# Designing a minibinder for DEP domain-containing protein 1

Our target is DEP domain-containing protein 1.

Target sequence: GSSGSSGYRATKLWNEVTTSFRAGMPLRKHRQHFKKYGNCFTAGEAVDWLYDLLRNNSNFGPEVTRQQTIQLLRKFLKNHVIEDIKGRWGSENVDDNNQLFRFPA

Starting binder: QEEELIPKVRLLFGLLLLVEILANSGASRAQFRRIAQDVAEEIRELAREARRGGRRARRRIESMLRELRRRYREFRRRFRQ

A model of the two together, with the target as the first chain:
Amino acid sequence: GSSGSSGYRATKLWNEVTTSFRAGMPLRKHRQHFKKYGNCFTAGEAVDWLYDLLRNNSNFGPEVTRQQTIQLLRKFLKNHVIEDIKGRWGSENVDDNNQLFRFPA
Amino acid sequence: QEEELIPKVRLLFGLLLLVEILANSGASRAQFRRIAQDVAEEIRELAREARRGGRRARRRIESMLRELRRRYREFRRRFRQ
């Protein structure tokens, strides 16, 4: 039948992308506003990494754009795949900039 | 309840975006259609769950689902073109 009820294909793809992103995203030390933050990344670093990840994935390929990547990263923040450096999430306040994010514990 | 449904609806917006990216990327038509159908099925299931819930918060979930359905229909219209 047409039902993919067990392990919906869309959910499986989402899990593959988010798992690959978390597993491969380089974490660094960053200094902002006289504070040091470990195990974090800027929005720009995340966009660069996710962009390359999607373009090299057999499901997506080289026609993926940076704007689509930014939009997907916004959904990551909305769905708590990532959070800002203060642990806030649930908004779509992500742009291609130096704002700091981290993975939730 | 509402606390369990809102995260599922948020995820569906993410899933729909991912499917839209697939459409732009030239994925196999058959694979793409099956993935898009999965999203439609999940939208319908959540709509049924929201109707059974019956509470003030249901209005918020129904509003989110209306927007999700609107985006899905717009996406399907574009894909067919």

Every structure and every change in binding I describe is computed from predicted interfaces, and none is measured.

## I21L

We begin with I21L, whose predicted binding is far weaker than that of the baseline, our best design so far. Ile21, on the binder's first helix, lies against the target's Phe60, Gln68 and Leu72. Leucine keeps Phe60 and Gln68 but loses Leu72. The two side chains are equal in size and differ in where they branch, so I suspect shape matters here. We keep isoleucine.

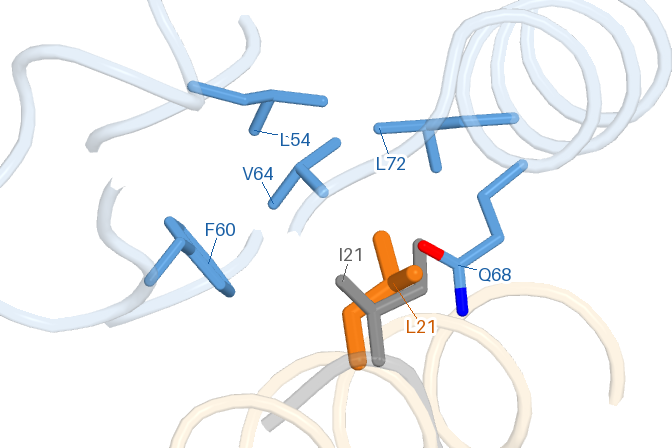
I21L near the target's Phe60, Gln68 and Leu72, with the old side chain in gray, the new one in orange and target residues in blue. Only one of the repeated predictions is pictured each time, with dashes for its possible hydrogen bonds; the text goes by what most predictions agree on, which may be fewer bonds.

## L18E+N24S

It seems that L18E+N24S is highly unfavorable to predicted binding. The binder's Leu18 nestles among the target's Leu13, Trp14, Phe60 and Leu72, while Asn24 only grazes Glu63 and Gln68. The mutant cannot be placed reliably, so we have no new contacts to read. Burying a carboxylate in that hydrophobic patch is the likely problem, although the mutations come together. The baseline stands.

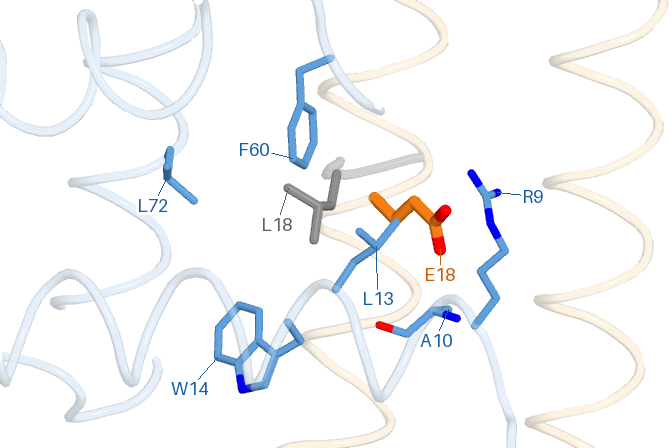
L18E with the target's Leu13, Trp14, Phe60 and Leu72.

## L22D+D38M

The L22D+D38M candidate shows sharply reduced binding in the prediction. The binder's Leu22 rests against the target's Asn59 and Phe60. Asp38, on the binder's second helix, contacts Tyr8 and Arg9 and hydrogen-bonds to the Arg9 backbone. Again, no trustworthy pose emerges. One mutation puts a charge beside an aromatic ring and the other removes a hydrogen-bonding group, so either could be responsible. We keep neither.

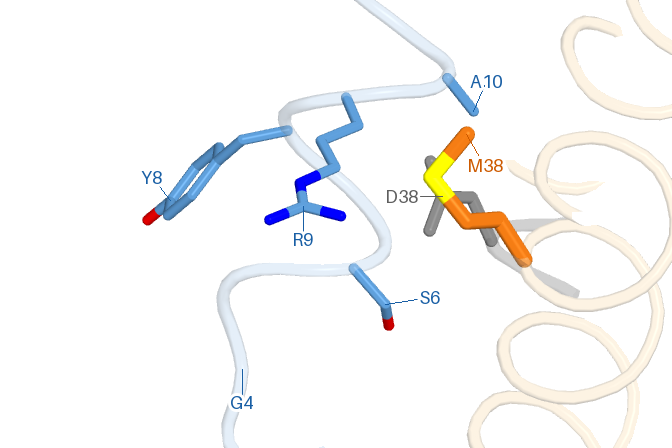
D38M with the target's Tyr8, Arg9 and Ala10.

## L22F

I'd call L22F a heavy loser for predicted binding. Where leucine meets the target's Asn59 and Phe60, phenylalanine meets Phe60, Val64 and Gln68, and the whole binder shifts. New contacts appear, including a hydrogen bond from the binder's Ser25 to Gln68, but its Arg10 loses contact with Lys78 and a backbone hydrogen bond to Asn79. My inference is that the ring is too bulky for the original pose. Leu22 stays.

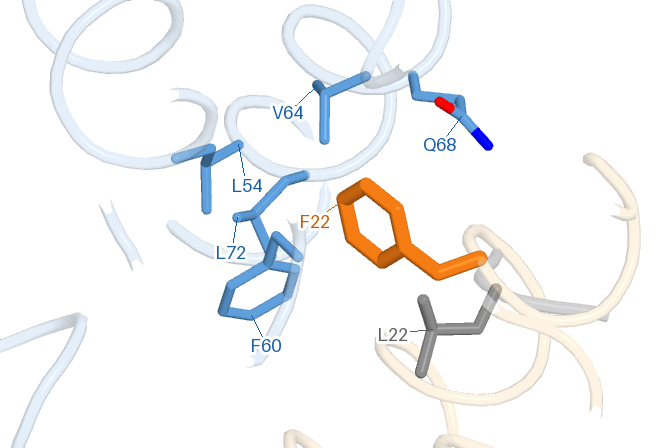
L22F with the target's Phe60, Val64 and Gln68, the old binder overlaid on the new pose.

## E42Q

With E42Q, the modelled engagement with the target likely intensifies. Glu42, on the binder's second helix, only brushes the target's Tyr8. Glutamine settles against that residue and forms a hydrogen bond to Thr11. It has the same reach as glutamate, but its neutral amide can donate hydrogen bonds as well as accept them, which plausibly suits this spot. E42Q joins the baseline.

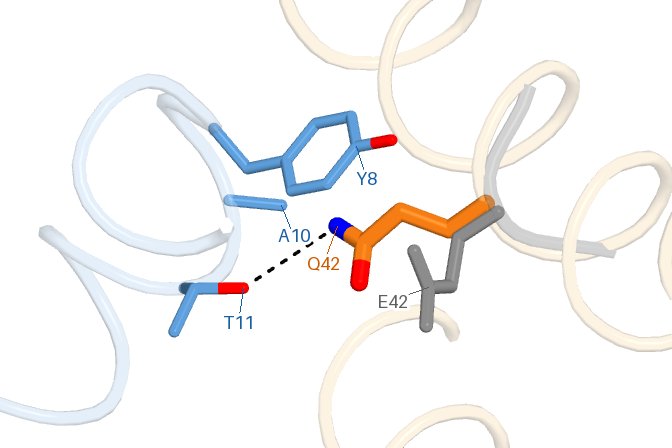
E42Q with the target's Tyr8 and Thr11.

## L17M+L18I

The model says L17M+L18I weakens the interface. The binder's Met17 keeps leucine's partners, the target's Gln71, Leu72 and Lys75, and Ile18 still meets Leu13, Trp14, Phe60 and Leu72. Elsewhere the changes are mixed: the binder's Ile21 gains Val64, for example, while its Arg34 loses Arg9. These contacts don't explain the decline, and we can't assign it to either mutation. Both leucines remain.

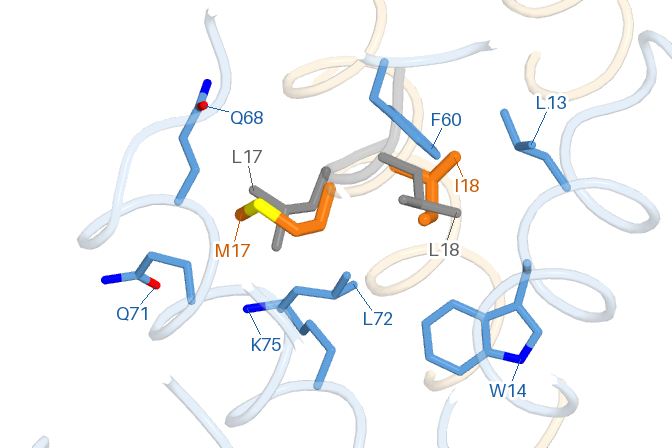
L17M+L18I with the target's Leu13, Trp14, Phe60, Gln71, Leu72 and Lys75.

## Q42S

Now consider Q42S, whose computed binding is weaker than the baseline's. Serine gives up glutamine's contact with the target's Tyr8 and its hydrogen bond to Thr11, and merely skims Gly7. The binder's Asp38 trades Tyr8 for Gly7 and gains a salt bridge to Arg9, evidently without making up the difference. Serine is polar, but probably too short for the job. We keep Gln42.

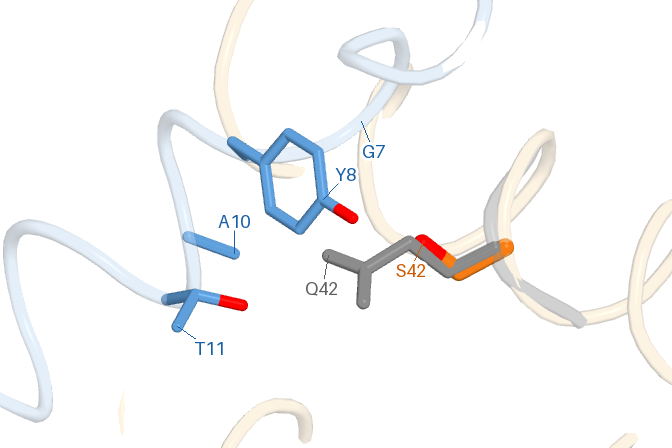
Q42S with the target's Gly7, Tyr8 and Thr11.

## L11M

Placed in the baseline, L11M appears very unfavorable to predicted binding. On the binder's first helix, Leu11 leans on the target's Trp14 and makes a backbone hydrogen bond with Asn79. Methionine preserves both, so the contacts leave this large drop unexplained. A flexible, unbranched chain may fit the indole less snugly, but that is a guess. Leu11 stays.

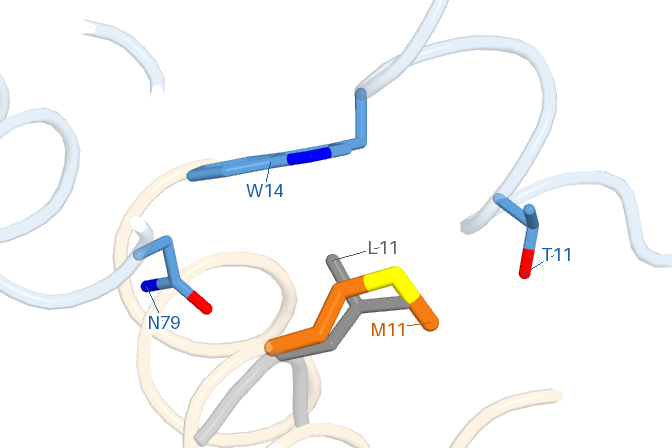
L11M with the target's Trp14 and Asn79.

## Q42W

The Q42W candidate shows greatly reduced computed binding. Tryptophan lies against the target's Ser5, abandoning the Tyr8 contact and the Thr11 hydrogen bond. Of the residues we have seen at binder position 42, only glutamine makes that bond, which suggests that the right polar group at the right distance matters more than bulk. Gln42 remains.

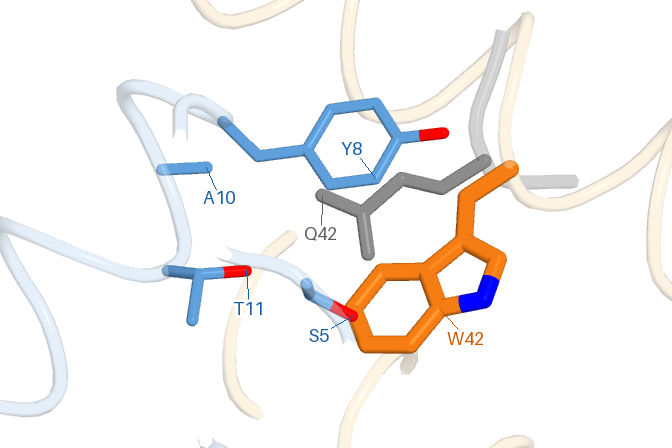
Q42W with the target's Ser5, Tyr8 and Thr11.

## L18V+V19G

I'd count L18V+V19G a major loser for modelled binding. The binder's Val18 still touches the target's Leu13, Trp14 and Phe60 but falls short of Leu72, and Gly19 loses valine's faint contact with Ala10. On the second helix, Gln31 loses its hydrogen bond to Asn59, and Asp38 loses both Tyr8 and its bond to the Arg9 backbone. Valine may underfill the patch, and glycine may destabilize the helix; we can't separate the two. Neither is kept.

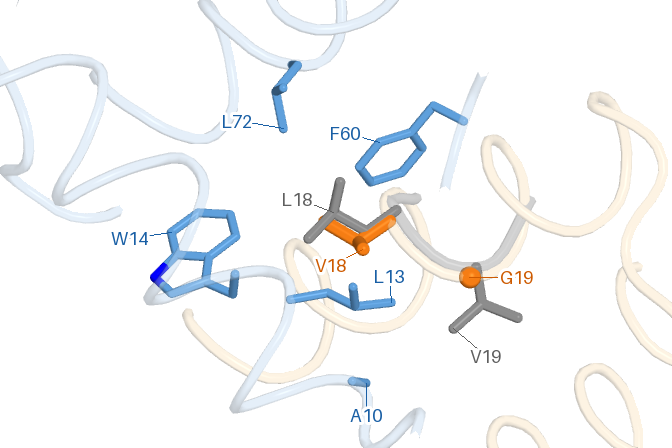
L18V+V19G with the target's Ala10, Leu13, Trp14, Phe60 and Leu72.

## L11I+N24H

With L11I+N24H, predicted engagement likely fades. The binder's Ile11 retains the target's Trp14 and the backbone hydrogen bond to Asn79, and fits more closely against Asn79. His24 makes firm contact with Gln68, which asparagine hardly reaches. These added contacts don't account for the result. Isoleucine's branching next to the backbone is less comfortable in a helix, but histidine could equally be the cause. The baseline holds.

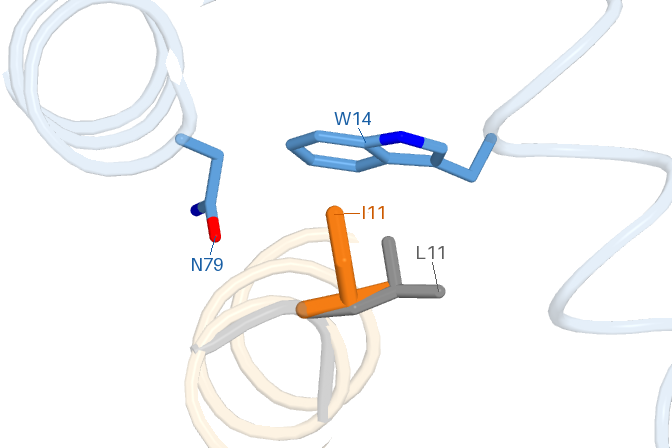
L11I with the target's Trp14 and Asn79.

## Q31T+I35L

According to the model, Q31T+I35L strengthens the interface. Both positions are on the binder's second helix. Thr31 gives up glutamine's hydrogen bond to the target's Asn59 and only lightly touches Tyr8. Leu35 keeps isoleucine's contacts with Arg9 and Ala10 and adds Tyr8. Meanwhile, the binder's Arg34 comes away from Arg9, and Asp38 releases Tyr8 and moves its hydrogen bond from the backbone of Arg9 to that of Ala10.

Leucine may seat the helix better against this stretch of the target, but the credit belongs to the pair. Notice that we can lose a hydrogen bond and still come out ahead. Both mutations enter the baseline.

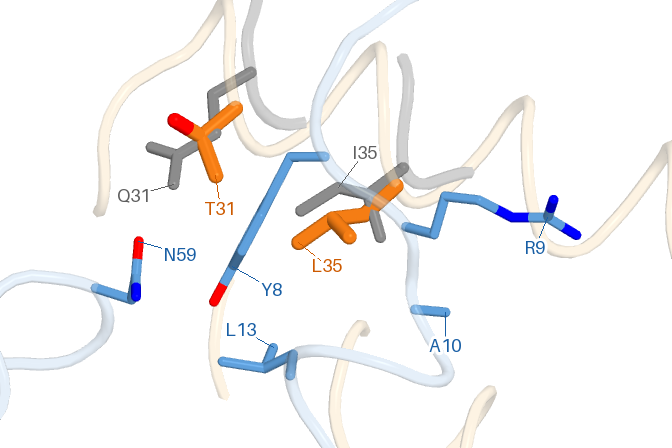
Q31T+I35L with the target's Tyr8, Arg9, Ala10 and Asn59.

## L18M

Here we assess L18M, and its predicted binding is on par with the baseline's. The binder's Leu18 now contacts the target's Leu13, Trp14, Val17, Phe60 and Leu72. Methionine gives up Val17 and Leu72 and picks up Ala10. I infer that a flexible hydrophobic chain of about leucine's size can fill the patch in a different way. With no clear gain, we keep leucine.

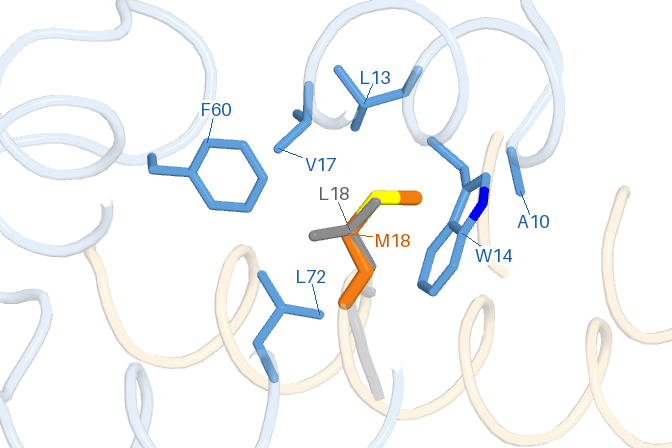
L18M with the target's Ala10, Leu13, Trp14, Val17, Phe60 and Leu72.

## G14A

G14A seems inconsequential for computed binding. Gly14, on the binder's first helix, scarcely meets the target's Trp14 and Lys75, whereas alanine's methyl group rests against both. The binder's Arg34 regains Arg9, but its Arg10 loses the backbone hydrogen bond to Asn79 and its Leu35 loses Tyr8. The gains and losses may simply cancel. Glycine stays.

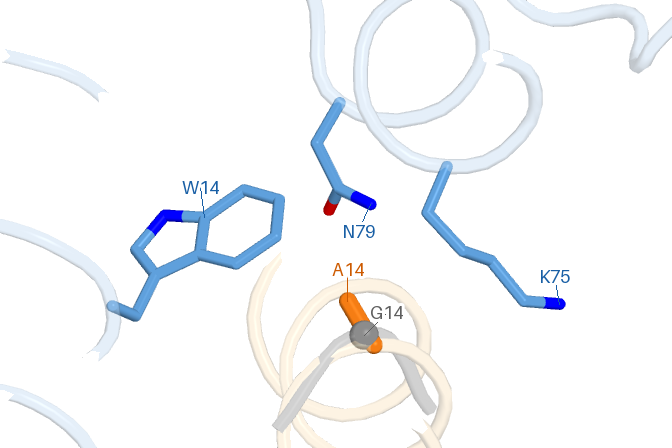
G14A with the target's Trp14, Lys75 and Asn79.

## L17A+D38N

The L17A+D38N candidate shows reduced binding in the model. The binder's Ala17 keeps only the target's Lys75, losing Gln71 and Leu72. Asn38 preserves aspartate's contact with Arg9 and its hydrogen bond to the Ala10 backbone. Lost hydrophobic packing is the visible suspect, though removing a negative charge beside Arg9 could also cost something. We take neither mutation forward.

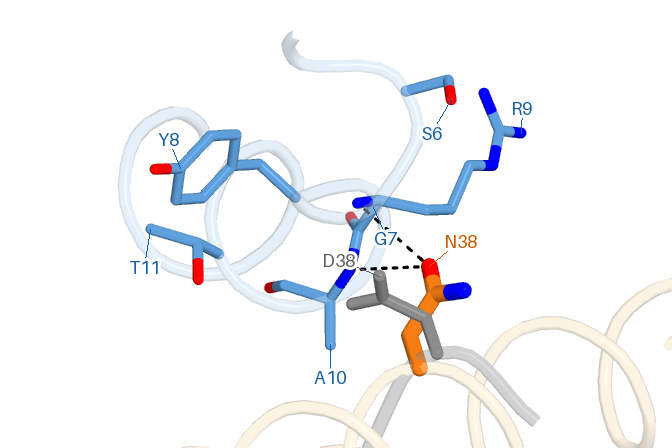
D38N with the target's Tyr8, Arg9 and Ala10.

## L15W

I'd call L15W a loser for predicted binding. On the binder's first helix, tryptophan touches the same target residues as leucine: Ala10, Thr11 and Trp14. However, the binder's Gln42 loses its hydrogen bond to Thr11. The large ring probably crowds a partner that both positions share. Leu15 stays.

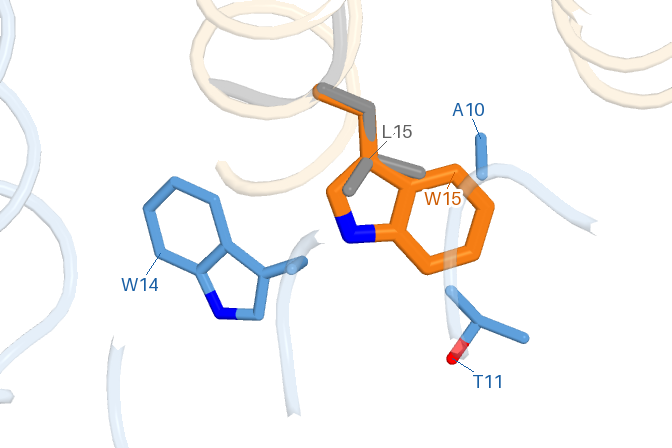
L15W with the target's Ala10, Thr11 and Trp14.

## What this target wants

The best design carries Q31T+I35L+E42Q. Its interface is predicted with confidence, and its computed binding is far better than that of the starting binder.

Final binder: QEEELIPKVRLLFGLLLLVEILANSGASRATFRRLAQDVAEQIRELAREARRGGRRARRRIESMLRELRRRYREFRRRFRQ

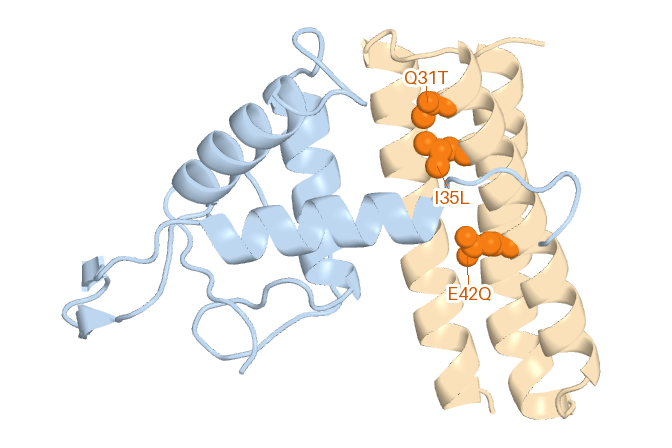
The final complex, with the target in pale blue, the binder in pale orange and the side chains that differ from the start as orange spheres.

So what do the predictions favor? On the binder's first helix, they favor medium-sized aliphatic side chains. Leu11 and Leu15 lie against the target's Trp14, Leu17 against Gln71, Leu72 and Lys75, and Ile21 and Leu22 against Phe60. Leu18 fills the central hydrophobic patch, where methionine also serves, and position 14 accepts glycine or alanine. Hydrogen bonds flank this surface, from the backbone at Arg10 and Leu11 to the target's Asn79, and from Ser25 to the Phe60 backbone.

On the second helix, the predictions favor Leu35 together with Thr31 beside the target's Tyr8 to Ala10, retain Asp38 at that backbone, and prefer a neutral glutamine at 42 that reaches Thr11.

They argue against large aromatics at binder positions 15, 22 and 42, and against shortening 42 to serine. Acids at 18 or 22 and smaller residues at 17 or 18 also look risky, though we see those only in paired mutations. And don't assume that a conservative swap is safe: I21L and L11M are each predicted to cost a great deal.